The target was a plasmid stabilization system protein from Hyphomicrobiales.

Target sequence: MRTLRYTPRSVAQIDRALAYVAAESPRGASNIRARVLTILTMLRERPAAGRPTSRALVRRVVVTPYPYVLDYRVTATEIVVLRFRPAARRPPN

Starting minibinder sequence: SESEKIEKEIYNILLKAFKEAGKPVNEKSKKRAKIMAEAIMRNAKFRKLSPAGIKVLVELYKLYIKHGGDDDPEEFKRANEESEEEDRRERR

Predicted complex (target, then binder):
């Protein structure tokens, strides 16, 4: 069973996204945080659920119903959260 | 000050989180907890967060400790600074 790991970059990005939302709605930020954890728990069971990206072994999920995407890497032993950012911006290919 | 009291309180919560995660509580984990508490307070001050908003960030860092947090403290500090710069550019 794969372990879950956050990179420092991903935590910093999630931190700032949650702080942005929490300025207006602490409950809304709490709900986003809980949804991220639910998605990551699912990804430990279904690591291929996200869409492939242009980077090898890197996949993307939308954090529905919120306008955020999460990029993660699947290895033999880990699910590694790499990035977290607004869904309205697409990374360059 | 009240800000320093809140930051110290957060620091202690994060140290406890290392212990609860079964991870060593040593000088390295103390330095990590300190840097994490500082990051939370910077974001809280920047966004003028309520105590409830600060708690959301604390819960995020507890998850990071459980599922990582072994990274070099300087790497985390740099990643946080990079995230702040990205945020400023998007707000223009």
């Amino acid at each position: 069973m794969r372990t879950l790991r956050y990179t420092p970059r991903s935590v910093a990005q999630i931190d700032r996204a949650l702080a942005y939302v929490a300025a207006e709605s602490p409950r809304g930020a709490s709900n986003i945080r809980a949804r991220v954890l639910t998605i990551l728990t699912m990804l430990r069971e279904r690591p291929a659920a996200g869409r492939p990206t242009s980077r090898a072994l890197v996949r993307r999920v939308v954090v529905t119903p919120y306008p955020y995407v999460l990029d993660y890497r699947v290895t033999a032993t880990e699910i590694v959260v790499l990035r977290f950012r607004p869904a309205a911006r697409r990374p360059p290919n | 000050s009240e800000s320093e009291k809140i930051e110290k309180e957060i620091y202690n919560i994060l140290l406890k989180a290392f212990k609860e995660a079964g991870k060593p509580v040593n000088e390295k984990s103390k330095k990590r907890a300190k840097i994490m508490a500082e990051a939370i307070m910077r974001n809280a001050k920047f966004r003028k967060l309520s105590p409830a908003g600060i708690k959301v960030l604390v819960e995020l860092y507890k998850l990071y400790i459980k599922h990582g947090g072994d990274d070099d403290p300087e790497e985390f500090k740099r990643a946080n600074e990079e995230s702040e710069e990205e945020d400023r550019r998007e707000r223009r």

All structures and binding outcomes described here were computed, and none was measured.

N43D ranked far worse than the starting design. In the binder's second helix, Asn43 had hydrogen-bonded to target Asp15 and Arg16, whereas the variant had no reliable binding pose. Aspartate lacks the amide's hydrogen-bond donor, and its charge was probably repelled by Asp15.

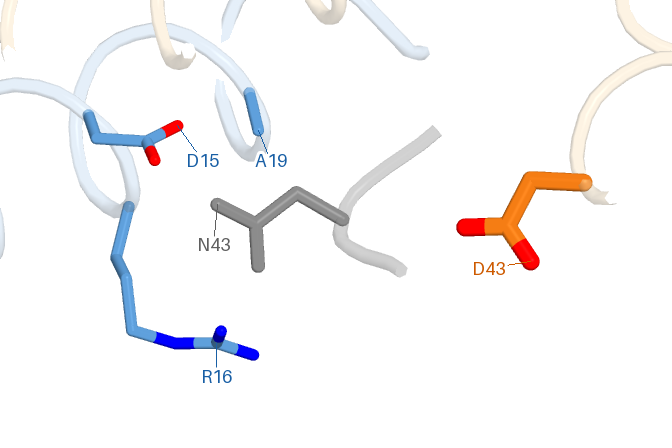
N43D is overlaid on the earlier pose, with the old side chain in gray, the new one in orange and target Asp15, Arg16 and Ala19 in blue. Dashes in these pictures mark polar contacts in a single prediction; the text follows the consensus of the predictions, so the two can differ.

L49Y was expected to reduce affinity sharply. The binder's loop residue Leu49 had rested on target Ala19, Ala22 and Ala23, and with tyrosine the binder could not be placed with confidence. This alanine patch may suit an aliphatic side chain better than a bulky ring.

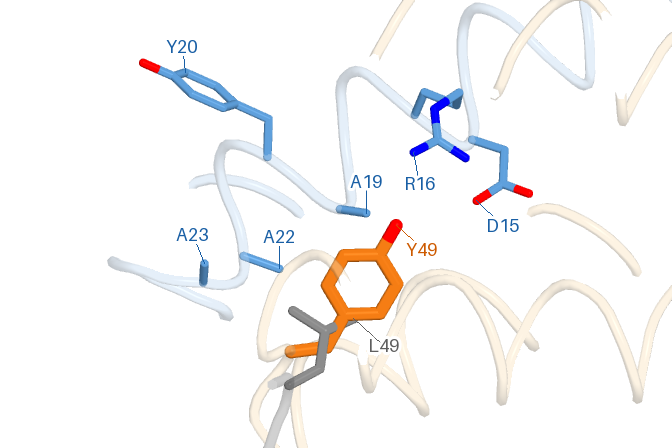
L49Y is superimposed on the earlier pose beside target Asp15, Arg16, Ala19, Tyr20, Ala22 and Ala23.

S3A/S83E greatly underperformed the starting design in silico. Binder Ser3 had made no lasting target contact, while Ser83, in the fourth helix, had lain against target Ala12 and hydrogen-bonded to its backbone. No convincing complex emerged. Glutamate may have been too long for that spot, although neither substitution was tested alone.

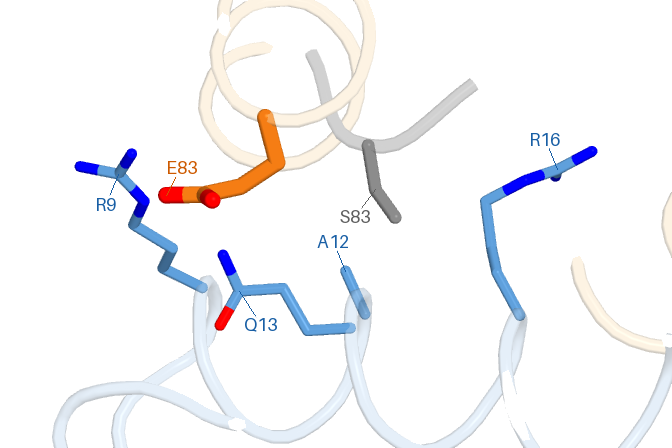
S83E is laid onto the earlier pose near target Arg9, Ala12, Gln13 and Arg16.

E59D/H67M was computed to be strongly unfavorable. In the binder's third helix, Glu59 had leaned on target Arg33, and His67 had contacted target Leu4 and Tyr6, with a backbone-to-backbone hydrogen bond to the latter. The variant's pose was uncertain, which could reflect the shorter acid, the missing ring or both.

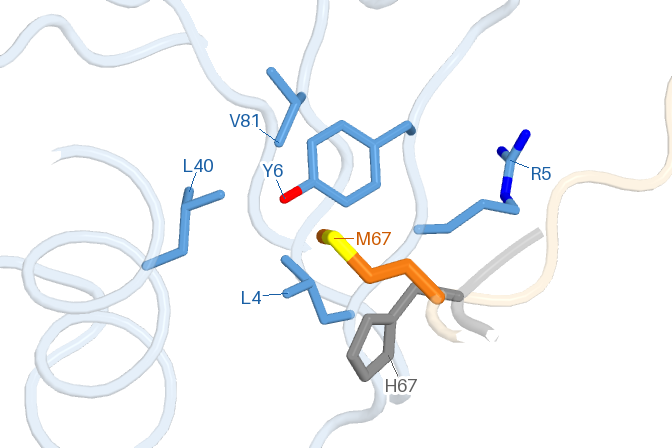
H67M is overlaid on the earlier pose with target Leu4, Arg5, Tyr6, Leu40 and Val81.

V56Y ranked much worse than the starting design. Val56, in the binder's third helix, had fitted against target Ala29 and Ser30. Such small residues let helices approach closely, so a lack of room may explain why tyrosine gave no dependable pose.

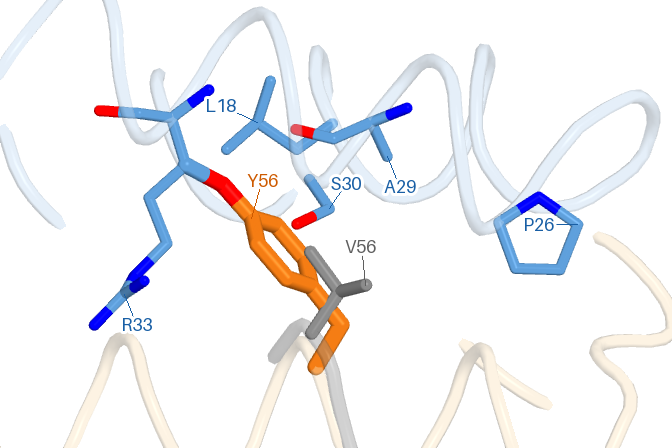
V56Y is shown with target Leu18, Pro26, Ala29, Ser30 and Arg33.

F76L/S83E was expected to reduce affinity greatly. Binder Phe76 had touched target Pro8, and binder Ser83 target Ala12, but the variant had no well-defined placement. A second poor result with S83E cast suspicion on the glutamate without isolating it.

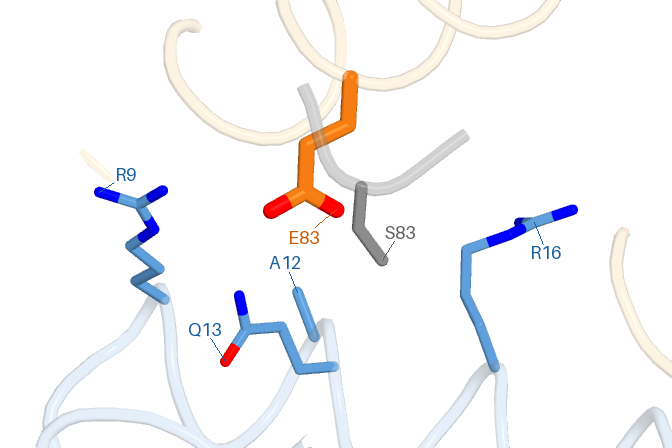
S83E is superimposed on the earlier pose beside target Arg9, Ala12, Gln13 and Arg16.

N80D was computed to be highly unfavorable. Asn80, in the binder's fourth helix, had only grazed target Ala12 and Asp15, so lost contacts hardly explained the absence of a reliable pose. As with N43D, a new negative charge near target Asp15 was a plausible cause.

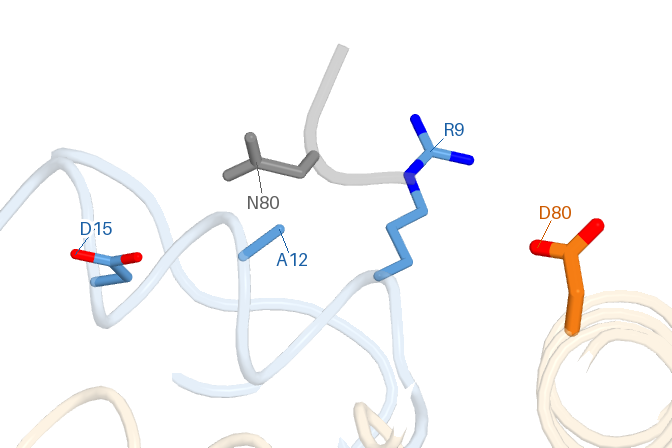
N80D is laid onto the earlier pose near target Arg9, Ala12 and Asp15.

S50N/F76L ranked far better than the starting design and became the running best. Binder loop position 50 still only brushed target Pro26, and Leu76, in the fourth helix, met target Pro8 as phenylalanine had. Elsewhere, binder Leu63 gained contact with target Arg33, binder Glu82 formed a salt bridge with target Arg9, and binder Glu86 switched its bridge from Arg9 to target Arg16. Binder Ser83 and Glu84 lost their packing against target Ala12 and Arg16, respectively. The helices may have settled more comfortably, but neither substitution could be credited alone.

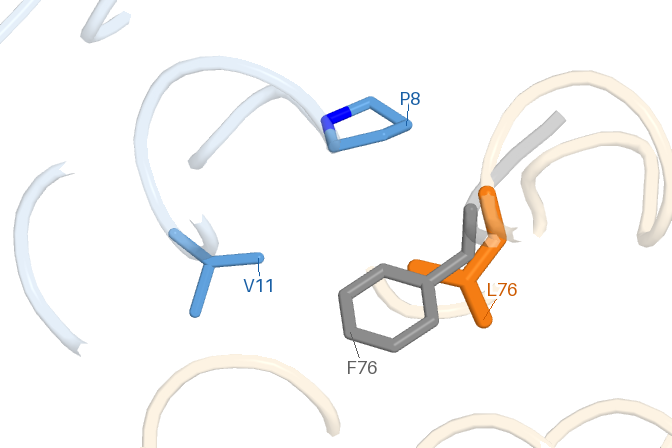
F76L is shown with target Pro8 and Val11.

Y61N underperformed this new running best in silico. Tyr61, in the binder's third helix, had covered target Val11 and Asp15 while hydrogen-bonding to Asp15. Asparagine kept the bond but lost the packing, and other contacts rearranged, with binder Leu60 also leaving Val11. The ring therefore seemed to offer something that a hydrogen bond alone could not.

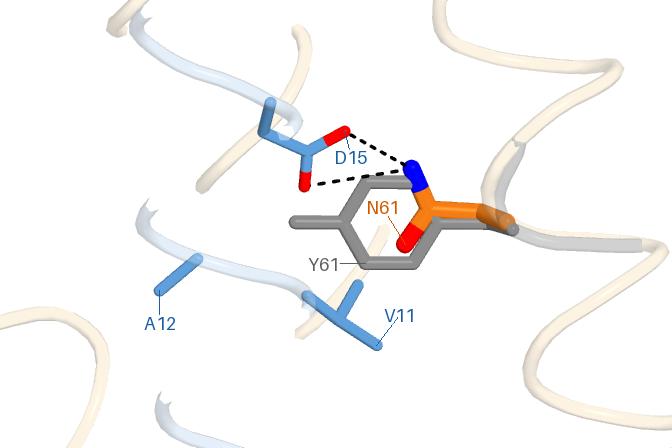
Y61N appears beside target Val11, Ala12 and Asp15.

R47L was expected to reduce affinity substantially. Arg47, in the binder's second helix, had stretched over target Ala19 and Tyr20. Leucine found no stable partner, the binder shifted, and its Glu59 and Leu63 lost touch with target Arg33. Arginine's reach or its flat, charged tip may have helped hold the orientation.

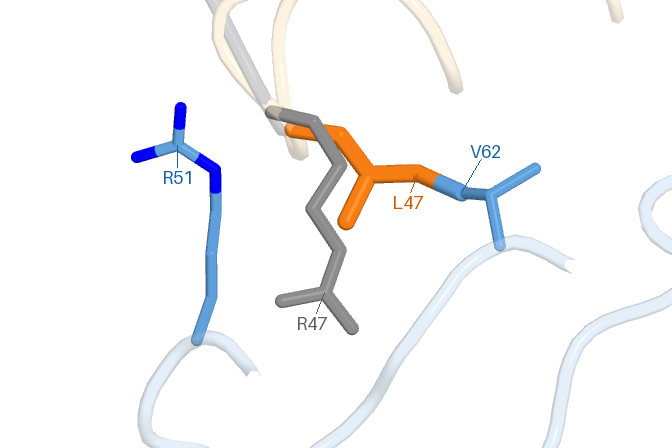
R47L is shown with target Arg51 and Val62, with the old binder laid onto the new pose.

L49F/Y61F ranked far worse than the running best. Binder Phe49 lost leucine's hold on the target's alanine patch, while binder Phe61 stayed against target Val11 and Asp15 but lacked the hydroxyl that had bonded to Asp15. Either loss could have mattered, and the result was consistent with the poor showing of L49Y.

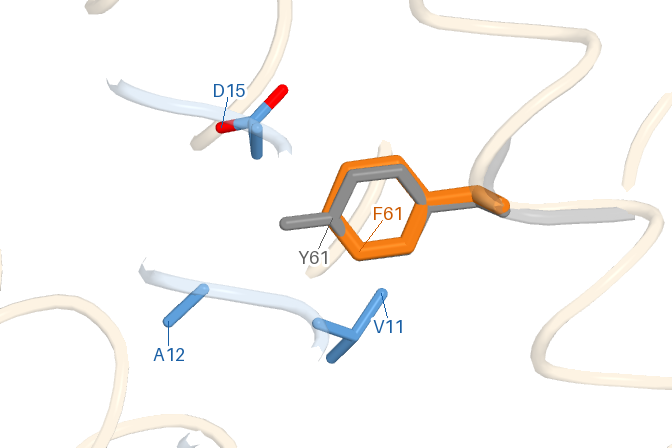
Y61F is drawn with target Val11, Ala12 and Asp15.

Y64V was computed to be favorable and joined S50N/F76L in the running best. In the binder's third helix, valine contacted target Tyr6 and Val11, just as tyrosine had. Binder Val56 gained contact with target Pro26, although binder His67 lost its backbone hydrogen bond, Leu60 left target Val11, and binder Arg47 came near the similarly charged target Arg16. A compact side chain may have fitted more easily, but these mixed changes did not clearly explain the gain.

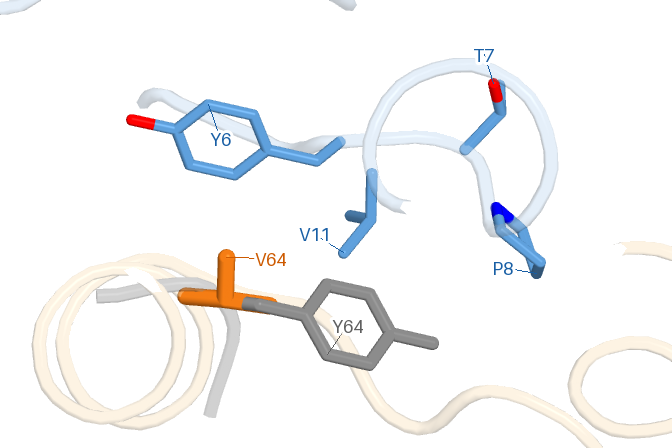
Y64V appears with target Tyr6, Thr7, Pro8 and Val11.

V64R/D71K underperformed by a wide margin in silico. Binder Arg64 kept contact with target Val11 but not Tyr6, and binder Lys71, in a loop, lost the contact that aspartate had made with target Pro8. The pose moved, and the third helix shed further packing. Added positive charge may have suited this largely nonpolar patch of an arginine-rich target poorly, though the two effects were not separated.

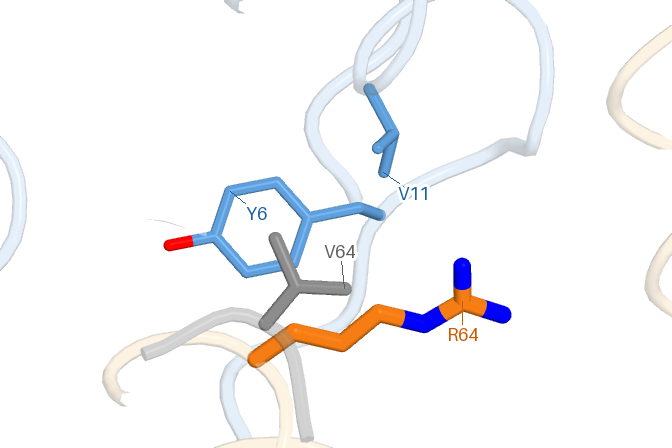
V64R is shown beside target Tyr6 and Val11.

R47V/G69E was computed to be very unfavorable. Binder Arg47 had lain across target Ala19 and Tyr20, while the binder's loop residue Gly69 had scarcely reached target Arg5. No trustworthy pose remained. Shortening position 47 was again a plausible cause, but replacing a flexible glycine could also have strained the loop.

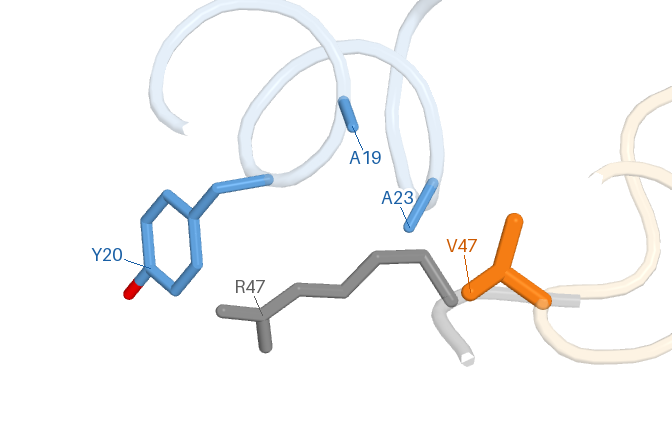
R47V is overlaid on the earlier pose near target Ala19, Tyr20 and Ala23.

N43R was expected to enhance affinity and was carried into the running best. Where binder Asn43 had offered a hydrogen bond to target Asp15, arginine formed a salt bridge with it, hydrogen-bonded to the backbone of target Ala12, and lay along target Arg16 and Ala19. Binder Ser83 also bonded to the Ala12 backbone, while binder Leu76 lost contact with target Pro8. The gains apparently outweighed the like charge of nearby Arg16. Together with N43D, this suggested that complementing Asp15 mattered most at this position.

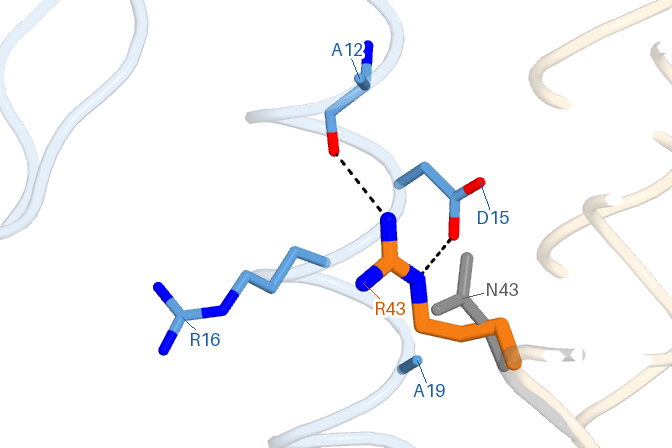
N43R is drawn with target Ala12, Asp15, Arg16 and Ala19.

V56W/E86F ranked much worse than the updated running best. Binder Val56 had by then nestled among target Leu18, Pro26, Ala29 and Ser30, and binder Glu86 had formed a salt bridge with target Arg16. The variant could not be positioned reliably. Tryptophan probably crowded the site, as suspected for V56Y, but removing the acid may also have contributed.

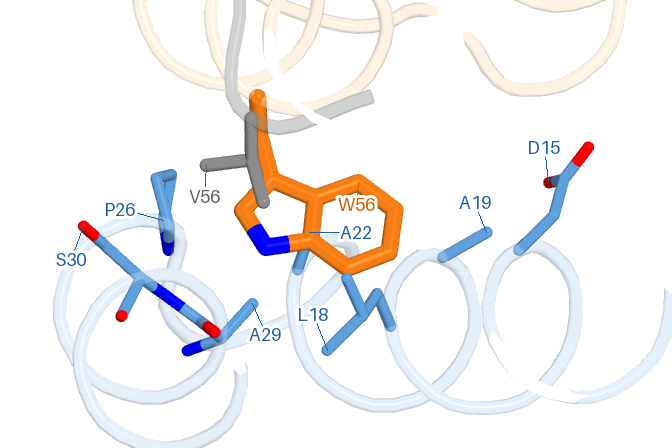
V56W is superimposed on the earlier pose among target Asp15, Leu18, Ala19, Ala22, Pro26, Ala29 and Ser30.

H67Y was computed to be roughly neutral and was not kept. Binder Tyr67 preserved histidine's packing against target Leu4 and Tyr6 without its hydrogen bond to Tyr6. Either ring seemed adequate here.

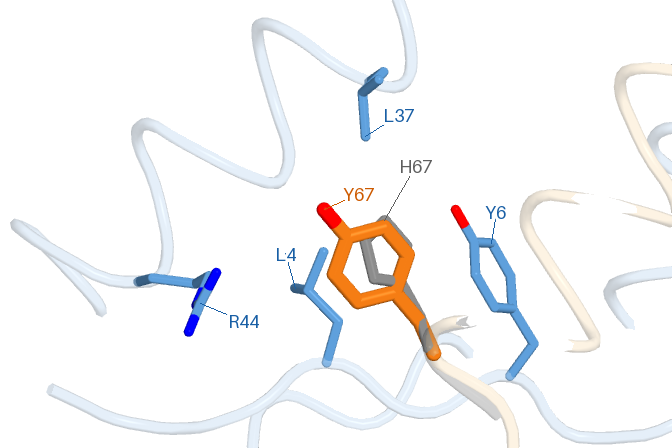
H67Y appears with target Leu4, Tyr6, Leu37 and Arg44.

K55A ranked about level with the running best, which stayed unchanged. Lysine and alanine at this position in the binder's third helix both only skimmed target Arg33, so the side chain probably contributed little.

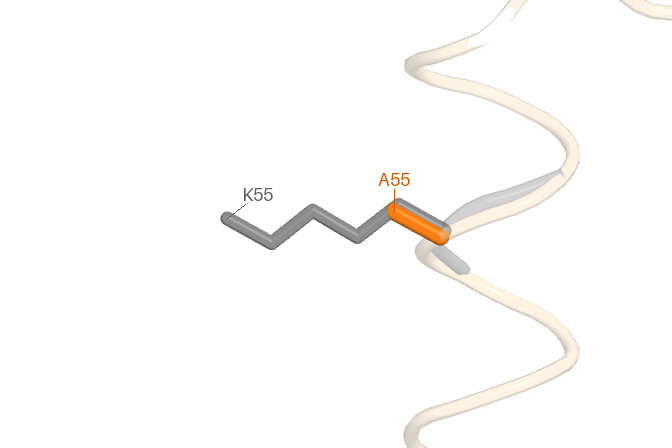
K55A is shown with no target residue near enough to be drawn.

The best design overall carried N43R/S50N/Y64V/F76L. It ranked far better than the starting design, and its interface was predicted with confidence.

Final minibinder sequence: SESEKIEKEIYNILLKAFKEAGKPVNEKSKKRAKIMAEAIMRRAKFRKLNPAGIKVLVELYKLVIKHGGDDDPEELKRANEESEEEDRRERR

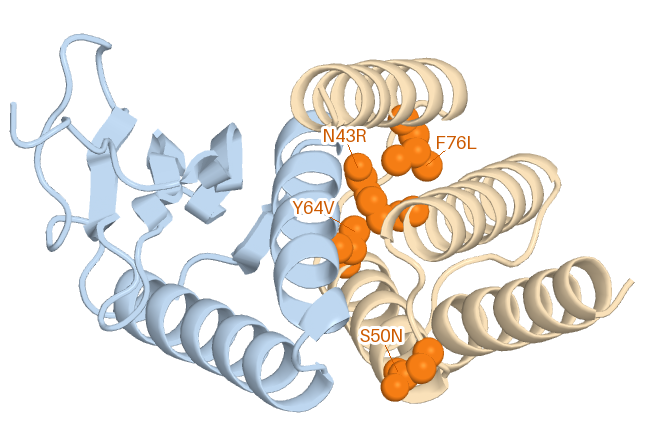
The final complex is shown with the target in pale blue, the binder in pale orange and the side chains that differ from the start as orange spheres.

Against this target, the predictions favored a binder whose third helix laid mostly nonpolar side chains along the target's helices. Compact valines suited binder positions 56 and 64, with Leu57, Leu60 and Leu63 extending the packing. Position 61 did best with tyrosine, which both covered target Val11 and hydrogen-bonded to target Asp15, while position 67 accepted histidine or tyrosine. Beside that helix, the preferred binder residues were arginine at 43 to pair with target Asp15, arginine at 47 to reach across target Ala19 and Tyr20, and leucine at 49 on the alanine patch. In the fourth helix, a small serine at 83 sat against target Ala12, and binder Glu82, Glu86, Asp87 and Glu90 supplied salt bridges to target Arg9 or Arg16. Binder Asn50 and Leu76 were favored as a pair.

The predictions disfavored acids near target Asp15 at binder positions 43 and 80, bulky rings at 49 and 56, and shorter side chains at 47 and 61. Glutamate at 83 and positive charges at 64 and 71 also looked worth avoiding, although that evidence came only from paired substitutions.